Shaping a nanobody against a LuxR family regulator

The target is a LuxR family transcriptional regulator, or possibly one domain of it, from an unclassified Gemmatimonadota bacterium. The site combines a strand, a neighbouring helical face and nearby loops.

Target sequence: MDRKAAIRQYKETPRTMGVAVLRNARNGKAFVFAGRDISSLINRNQAQLRLKGHSNRVLQEEWNTMGQECFTFEVVDTLTPPADAPAYDPTEDLKALEALWMEKLAPYEPAGYHRPPRIRG

Starting nanobody: QVQLQESGGGLVQAGGSLRLSCAASGSTISDKRVGWYRQAPGKQREFVAISNRYGSAYAGSVKGRFTISRDNAKNTVYLQMNSLEPEDTAVYYCNVALGYDQYWGQGTQVTVSA

Computed backbone of the complex, before any changes:
């Protein structure tokens, strides 16, 4: 396979949409995230943590102090549109799927890395 | 291999109700993510409802009017649709996720007349 064919095949490979979870094995805290290319999002989160630029301050602090060996990433759910569908916008679907995993894991401070939802009234 | 069969579609007047069914065969769906999607002519397939063992979520346009449920003994997923509007007219598709594999039915037509 020549370089041009290999590059074209890579670019034409479908991206996996889904939900992933970062877990701190030492304390059980979790960070849930979802996106249209979940593998790229995992890589981005790892890179941000290694470069001390992750937007979640508590997660970044624990990554720095406890060491990256305490953390694992796992894809926990995926979305695959039907092959014969026309253009598909997964925005609401991904939000709904992420919300179900947030409900399952309840990964809110202090037991997880997410801020609790605001309670009104 | 998993197969999904939707039923319960039809013609209904605005304000009416329908209950869609999706019977699964080839695997149990009792602890799996299930969902309903719809596609009107010339539009993108859009999310309607999903459910897993922990909860259910709905598109904003149907929240309060539609309810997803399941009967594990019958290996069947339901969508109860109340207060139907002409904008709900579409082909409705059932979806089941088994790990990384996802299965779709052939769809059932719902038509809501003014």
């Amino acid at each position: 396979m020549d370089r041009k064919a290999a590059i074209r095949q890579y670019k034409e490979t479908p991206r996996t949409m889904g939900v992933a979870v970062l877990r701190n094995a030492r304390n059980g805290k979790a960070f849930v995230f979802a996106g249209r290319d979940i593998s790229s999002l995992i890589n981005r989160n790892q890179a941000q943590l290694r470069l001390k630029g992750h937007s979640n301050r508590v997660l970044q602090e624990e990554w720095n102090t406890m060491g990256q060996e305490c953390f694992t990433f796992e894809v926990v759910d995926t979305l695959t549109p039907p092959a014969d569908a026309p253009a598909y916008d997964p925005t609401e679907d991904l939000k709904a799927l992420e919300a179900l995993w947030m409900e399952k894991l309840a990964p809110y401070e202090p037991a997880g890395y997410h801020r609790p939802p605001r309670i009104r009234g | 291999q998993v197969q999904l069969q939707e039923s319960g579609g039809g013609l209904v007047q605005a304000g009416g109700s329908l209950r869609l069914s999706c019977a699964a065969s080839g695997s149990t769906i009792s602890d799996k993510r299930v969902g309903w999607y719809r596609q009107a002519p010339g539009k993108q397939r859009e999310f309607v409802a999903i459910s897993n063992r922990y909860g259910s979520a709905y598109a904003g346009s149907v929240k309060g009017r539609f309810t997803i449920s399941r009967d594990n003994a019958k290996n069947t997923v339901y969508l109860q649709m109340n207060s139907l509007e002409p904008e709900d007219t579409a082909v409705y598709y059932c979806n089941v996720a088994l790990g990384y594999d996802q299965y779709w039915g052939q769809g059932t037509q719902v038509t809501v007349s003014a």

The structures and the effect of every change come from computer prediction, not measurement. Residues are numbered sequentially along each chain, not by an antibody scheme.

The target's strand runs from V75 to L79. Its helical face presents nonpolar A96, L97, L100 and W101 between charged E92 and D93 at one end and E103 and K104 at the other. The nanobody starts with CDR3 against the strand, CDR2 against the helix, and framework residues on the helix and a loop. Each round alters the best design so far, the incumbent.

Round 1. What do R33H in CDR1 and Y100N in CDR3 do to the nanobody?

Result: The variant scores far below the incumbent. Binder R33 originally forms a salt bridge with target D77, hydrogen bonds to the backbone of T78 and rests on L97, while binder Y100 lies against target T78. Shorter, mostly neutral histidine probably cannot replace arginine, but the variant has no reliable pose to confirm this.

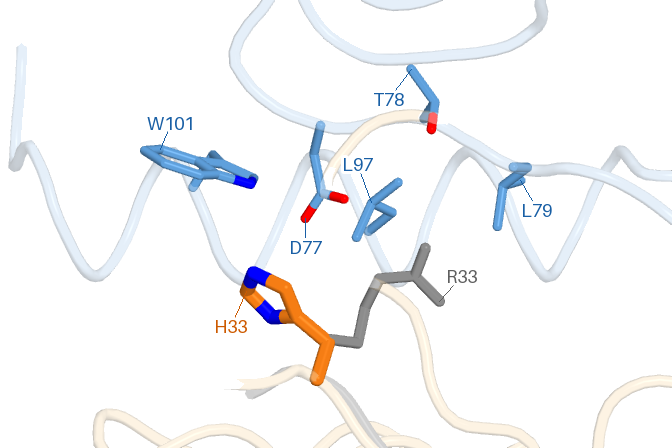
R33H is overlaid on the earlier pose near target D77, T78 and L97, with the old side chain gray, the new one orange and target residues blue. Throughout, dashed lines are the polar contacts of just the one model drawn; some don't hold up in repeat predictions, and the text doesn't count them.

Round 2. How do Y54K and S56Y, both in CDR2, fare?

Result: They are expected to hurt greatly. In the incumbent, Y54 leans on target K104 and S56 grazes target L100. The variant's placement is uncertain, so repulsion between lysines and crowding by the new tyrosine are only possibilities.

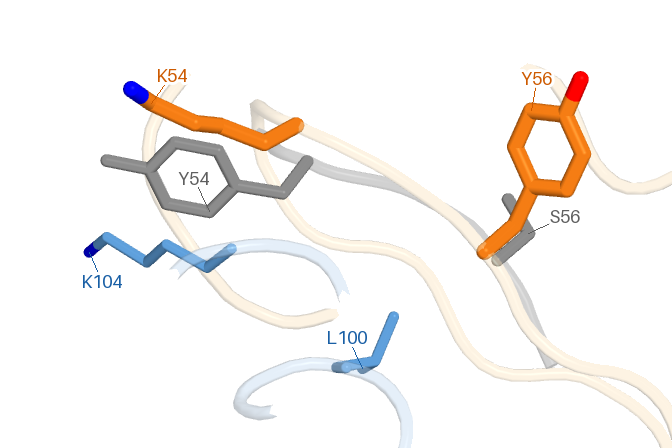
Y54K and S56Y are shown with target L100 and K104.

Round 3. What follows from A57I in CDR2 with Y100S?

Result: Binding is predicted to be much worse, with no dependable pose. Binder A57 sits against target A96, where isoleucine may be too bulky, and serine removes the ring that covers target T78. Either could be responsible.

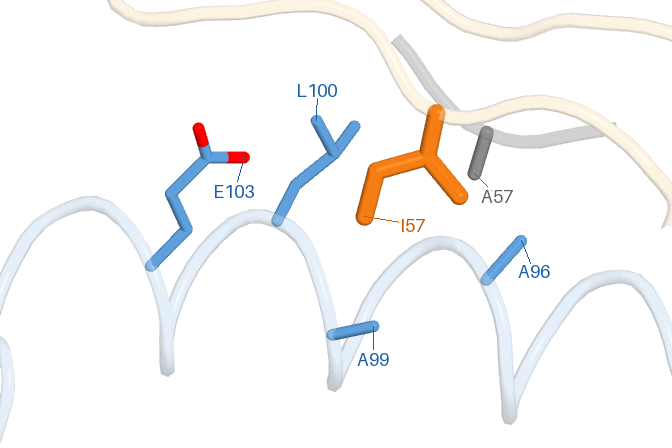
A57I appears beside target A96, A99, L100 and E103.

Round 4. How does the pair R33K and Y54F compare?

Result: It scores below the incumbent and cannot be placed with confidence. Lysine keeps the charge that suits target D77, but lacks arginine's reach and its several hydrogen-bonding nitrogens. Charge alone may be insufficient, though the hydroxyl lost at binder position 54 could also matter.

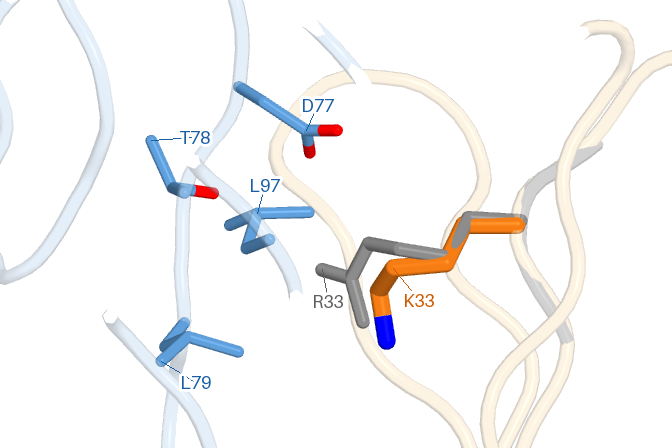
R33K is laid onto the earlier pose near target D77, T78 and L97.

Round 5. What if Y54F comes with R33L?

Result: This variant scores far below the incumbent, again without a trustworthy pose. Leucine offers neither a salt bridge to target D77 nor a side-chain hydrogen bond to T78. Since round 4 shares Y54F, the larger drop points to position 33, probably to its lost charge.

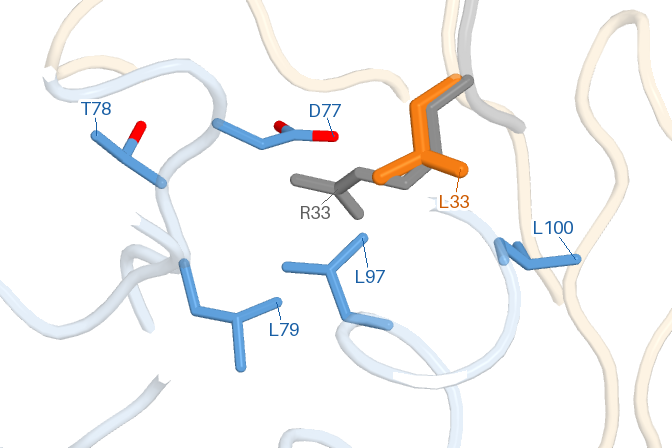
R33L is superimposed on the earlier pose among target D77, T78 and L97.

Round 6. What is the effect of I50Y and N52G in CDR2?

Result: They are expected to hurt badly. Binder I50 fits against target A96, L97 and L100, and binder N52 also meets that last leucine. Tyrosine may overfill this nonpolar patch while glycine gives up a contact, but the new arrangement is unresolved.

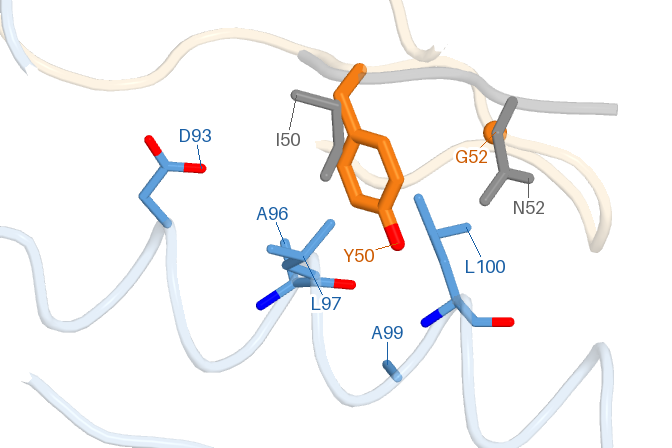
I50Y and N52G are overlaid on the earlier pose by target A96, L97 and L100.

Round 7. Where do S56D and A57T leave the design?

Result: It scores far below the incumbent, and no clear pose emerges. Aspartate brings charge to a position beside target L100, and threonine adds a polar branch facing target A96. Both plausibly suit this nonpolar surface poorly.

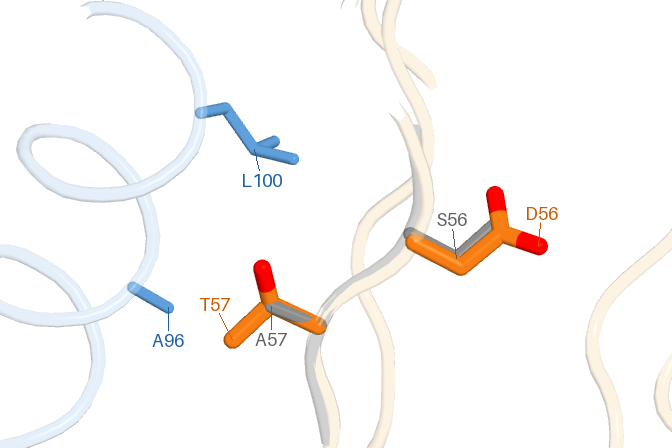
S56D and A57T are laid onto the earlier pose beside target A96 and L100.

Round 8. What happens with A59L in CDR2 and Y100S?

Result: The nanobody is predicted to bind much worse. Its A59 only brushes target E92, whereas its Y100 rests on target T78. The repeat of Y100S from round 3 casts suspicion on the lost ring, but neither round isolates it or yields a reliable structure.

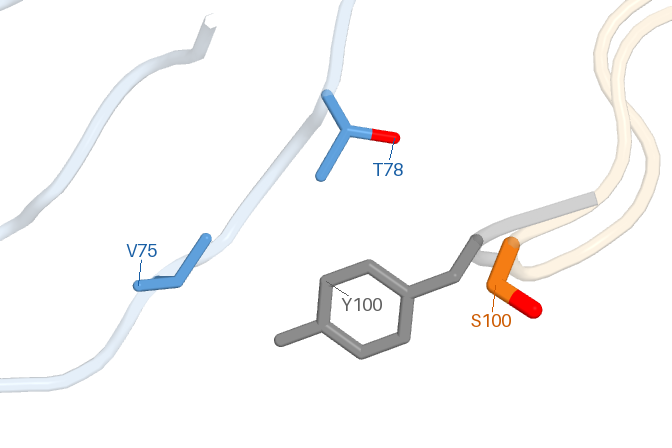
Y100S is shown with target V75 and T78.

Round 9. What does G55V in CDR2 do alone?

Result: It is expected to hurt. Binder G55 lies just within reach of target L100 and E103. Branched valine may crowd that space or strain the loop, though the variant's pose is too uncertain to tell.

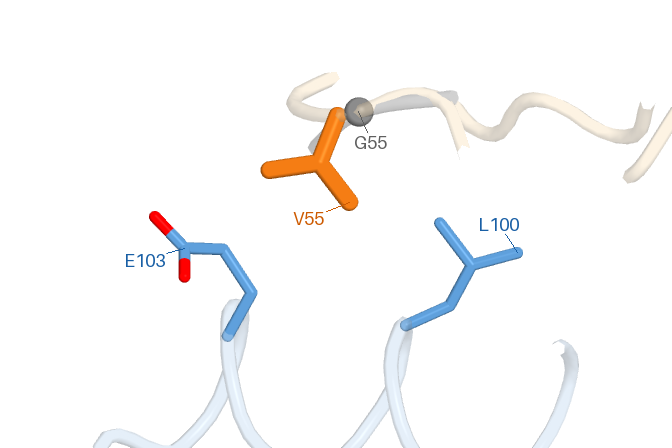
G55V appears near target L100 and E103.

Round 10. How do G55A and S56A fare together?

Result: They score above the incumbent and are carried forward. Binder A55 now rests against target E103, A56 grazes target L100 as serine did, and the backbone of binder G60 gains a hydrogen bond to target E92. A methyl group may fit at position 55 where valine does not, although credit belongs to the pair.

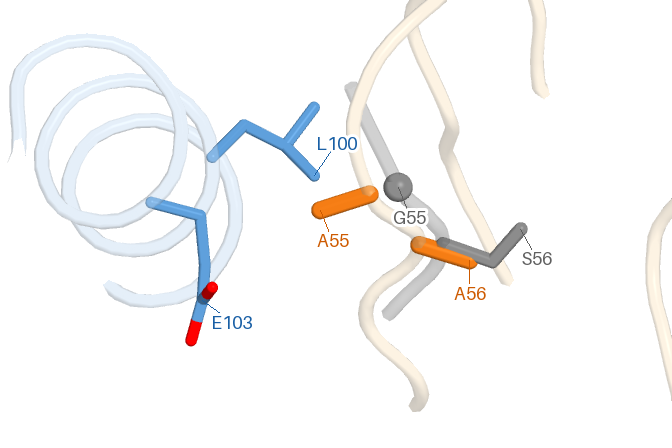
G55A and S56A are shown beside target L100 and E103.

Round 11. What comes of R33Q with the reversal A56S?

Result: Predicted binding is far worse, and the pose is unsettled. Binder A56 has only a glancing contact with target L100, so the likelier cause is neutral glutamine's inability to form the salt bridge with target D77.

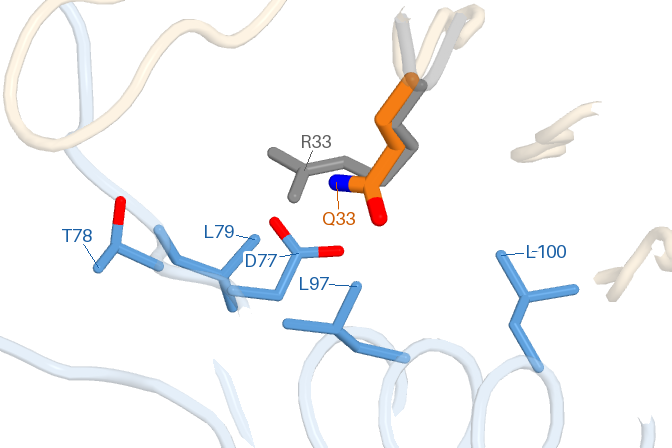
R33Q is overlaid on the earlier pose near target D77, T78, L97 and L100.

Round 12. How do Y54P and Y100L compare with the incumbent?

Result: They score below it. The new leucine trades tyrosine's contact with target T16 for V75 and D77, keeps T78 and hydrogen bonds to it through its own backbone. Proline abandons target K104 and finds no steady partner. Binder N52 and A55 gain contacts with target K104 and L100 respectively, but binder F47 and G60 lose target E92. The losses apparently outweigh the gains.

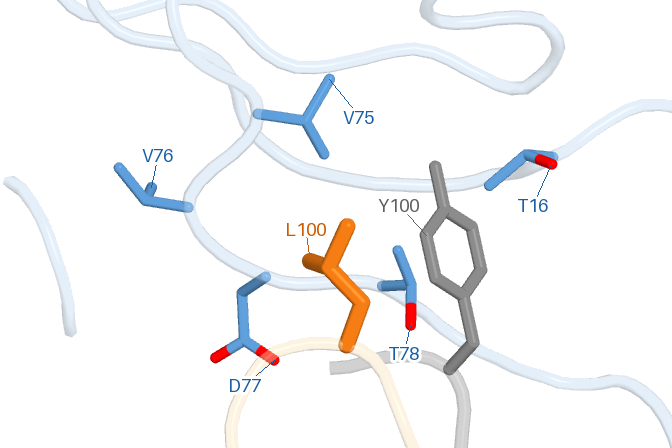
Y100L is shown with target T16, V75, D77 and T78.

Round 13. What do A57P and A59N do in CDR2?

Result: They are expected to hurt severely. The original alanines respectively meet target A96 and skim target E92. Proline removes a backbone hydrogen-bond donor and may distort this segment, but there is no credible pose to check.

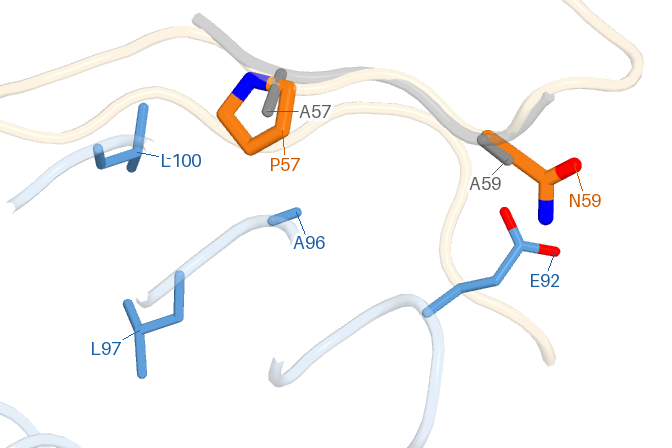
A57P and A59N are laid onto the earlier pose near target E92 and A96.

Round 14. What is the effect of G99L in CDR3?

Result: The variant is predicted to bind better and becomes the incumbent. Leucine keeps glycine's backbone hydrogen bond to target T78 and adds packing against V75, V76 and D77. This lone change earns the credit, probably by covering strand surface that glycine leaves bare.

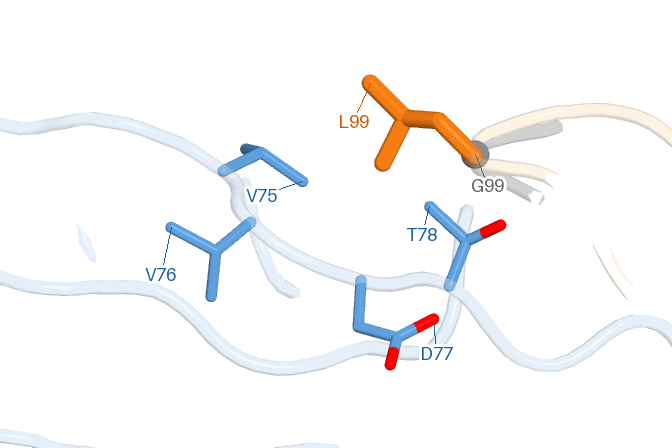
G99L appears alongside target V75, V76, D77 and T78.

Round 15. How does Q102S, also in CDR3, fare?

Result: It scores about level with the incumbent and is not kept. Glutamine lies against target T80, which serine scarcely reaches, suggesting that this side-chain contact contributes little.

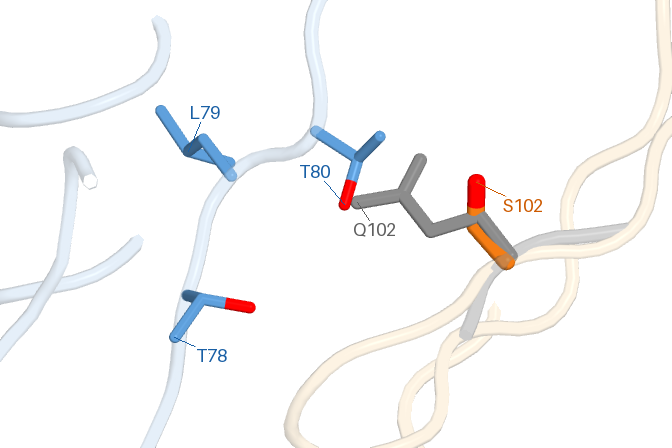
Q102S is shown with target T78, L79 and T80.

Round 16. What happens when A59L is paired with Y100F?

Result: The pair scores below the incumbent. Phenylalanine still covers target T78, and leucine now presses on target E92, but binder G60 loses its backbone hydrogen bond to that glutamate. This exchange may be unfavorable, though the missing tyrosine hydroxyl cannot be excluded.

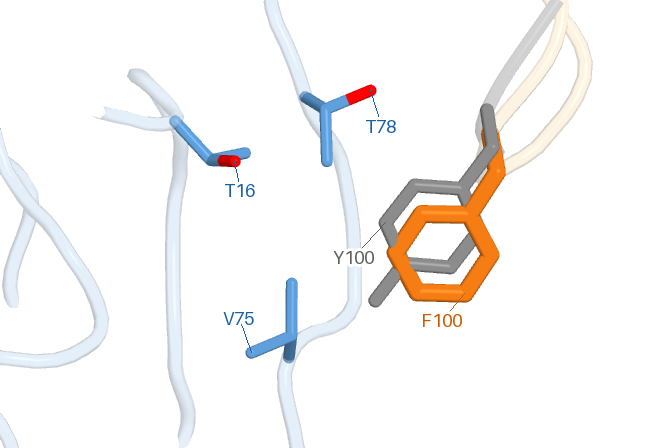
Y100F appears near target T16, V75 and T78.

Round 17. What follows from S51M and Y54W in CDR2?

Result: They are expected to help, and both are kept. Where tyrosine met target K104, tryptophan spans L100, W101 and K104 and hydrogen bonds to the backbone of L100. Binder Q102 also gains a hydrogen bond to the backbone of target T80. Binder S51 grazed target L100, while M51 has no steady contact, so the broad indole ring is the likelier contributor, though it is not tested alone.

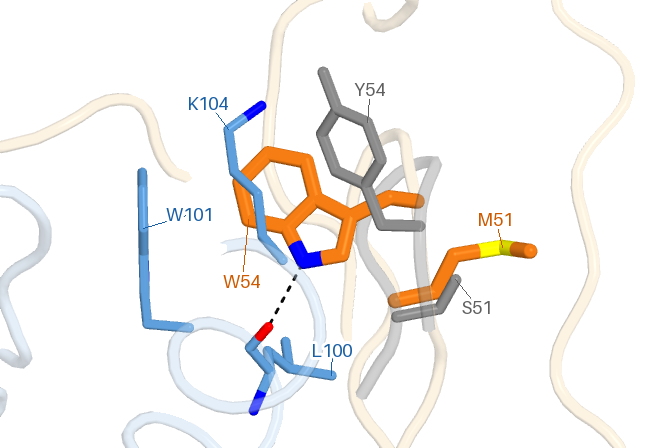
S51M and Y54W are shown with target L100, W101 and K104.

The best design carries S51M, Y54W, G55A, S56A and G99L. It scores far above the start, and its interface is predicted with confidence.

Final nanobody: QVQLQESGGGLVQAGGSLRLSCAASGSTISDKRVGWYRQAPGKQREFVAIMNRWAAAYAGSVKGRFTISRDNAKNTVYLQMNSLEPEDTAVYYCNVALLYDQYWGQGTQVTVSA

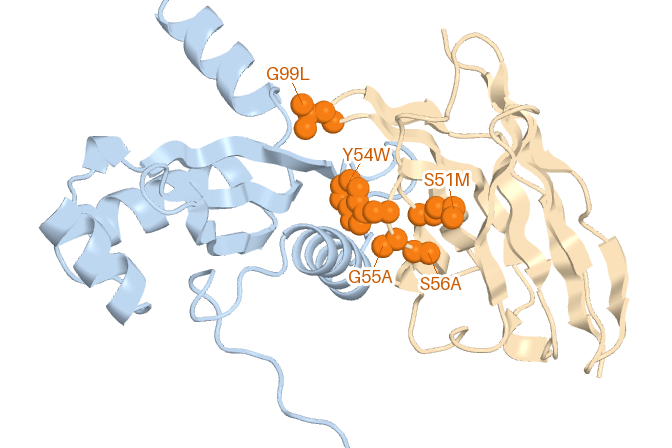
The final complex shows the target in pale blue and the nanobody in pale orange, with side chains that differ from the start as orange spheres.

Along the target's strand, the predictions favor arginine at binder position 33 to engage target D77 and T78, leucine at 99 to cover target V75 to D77, and tyrosine at 100 against target T16 and T78. Binder position 102 accepts glutamine or serine. Along the helix, they favor nonpolar isoleucine at binder position 50, tryptophan at 54 and small alanines at 55, 56, 57 and 59. The unchanged framework completes the modelled interface: binder Y37, F47 and G60 meet the acidic end of the helix, while binder Q44, R45 and W104 meet the target's loop from P82 to A87.

The predictions disfavor replacing binder R33 or Y100, adding bulk at positions 55 to 57 or 59, and putting proline at 54 or 57. Most of these cautions rest on paired changes, so they are less certain for any one position.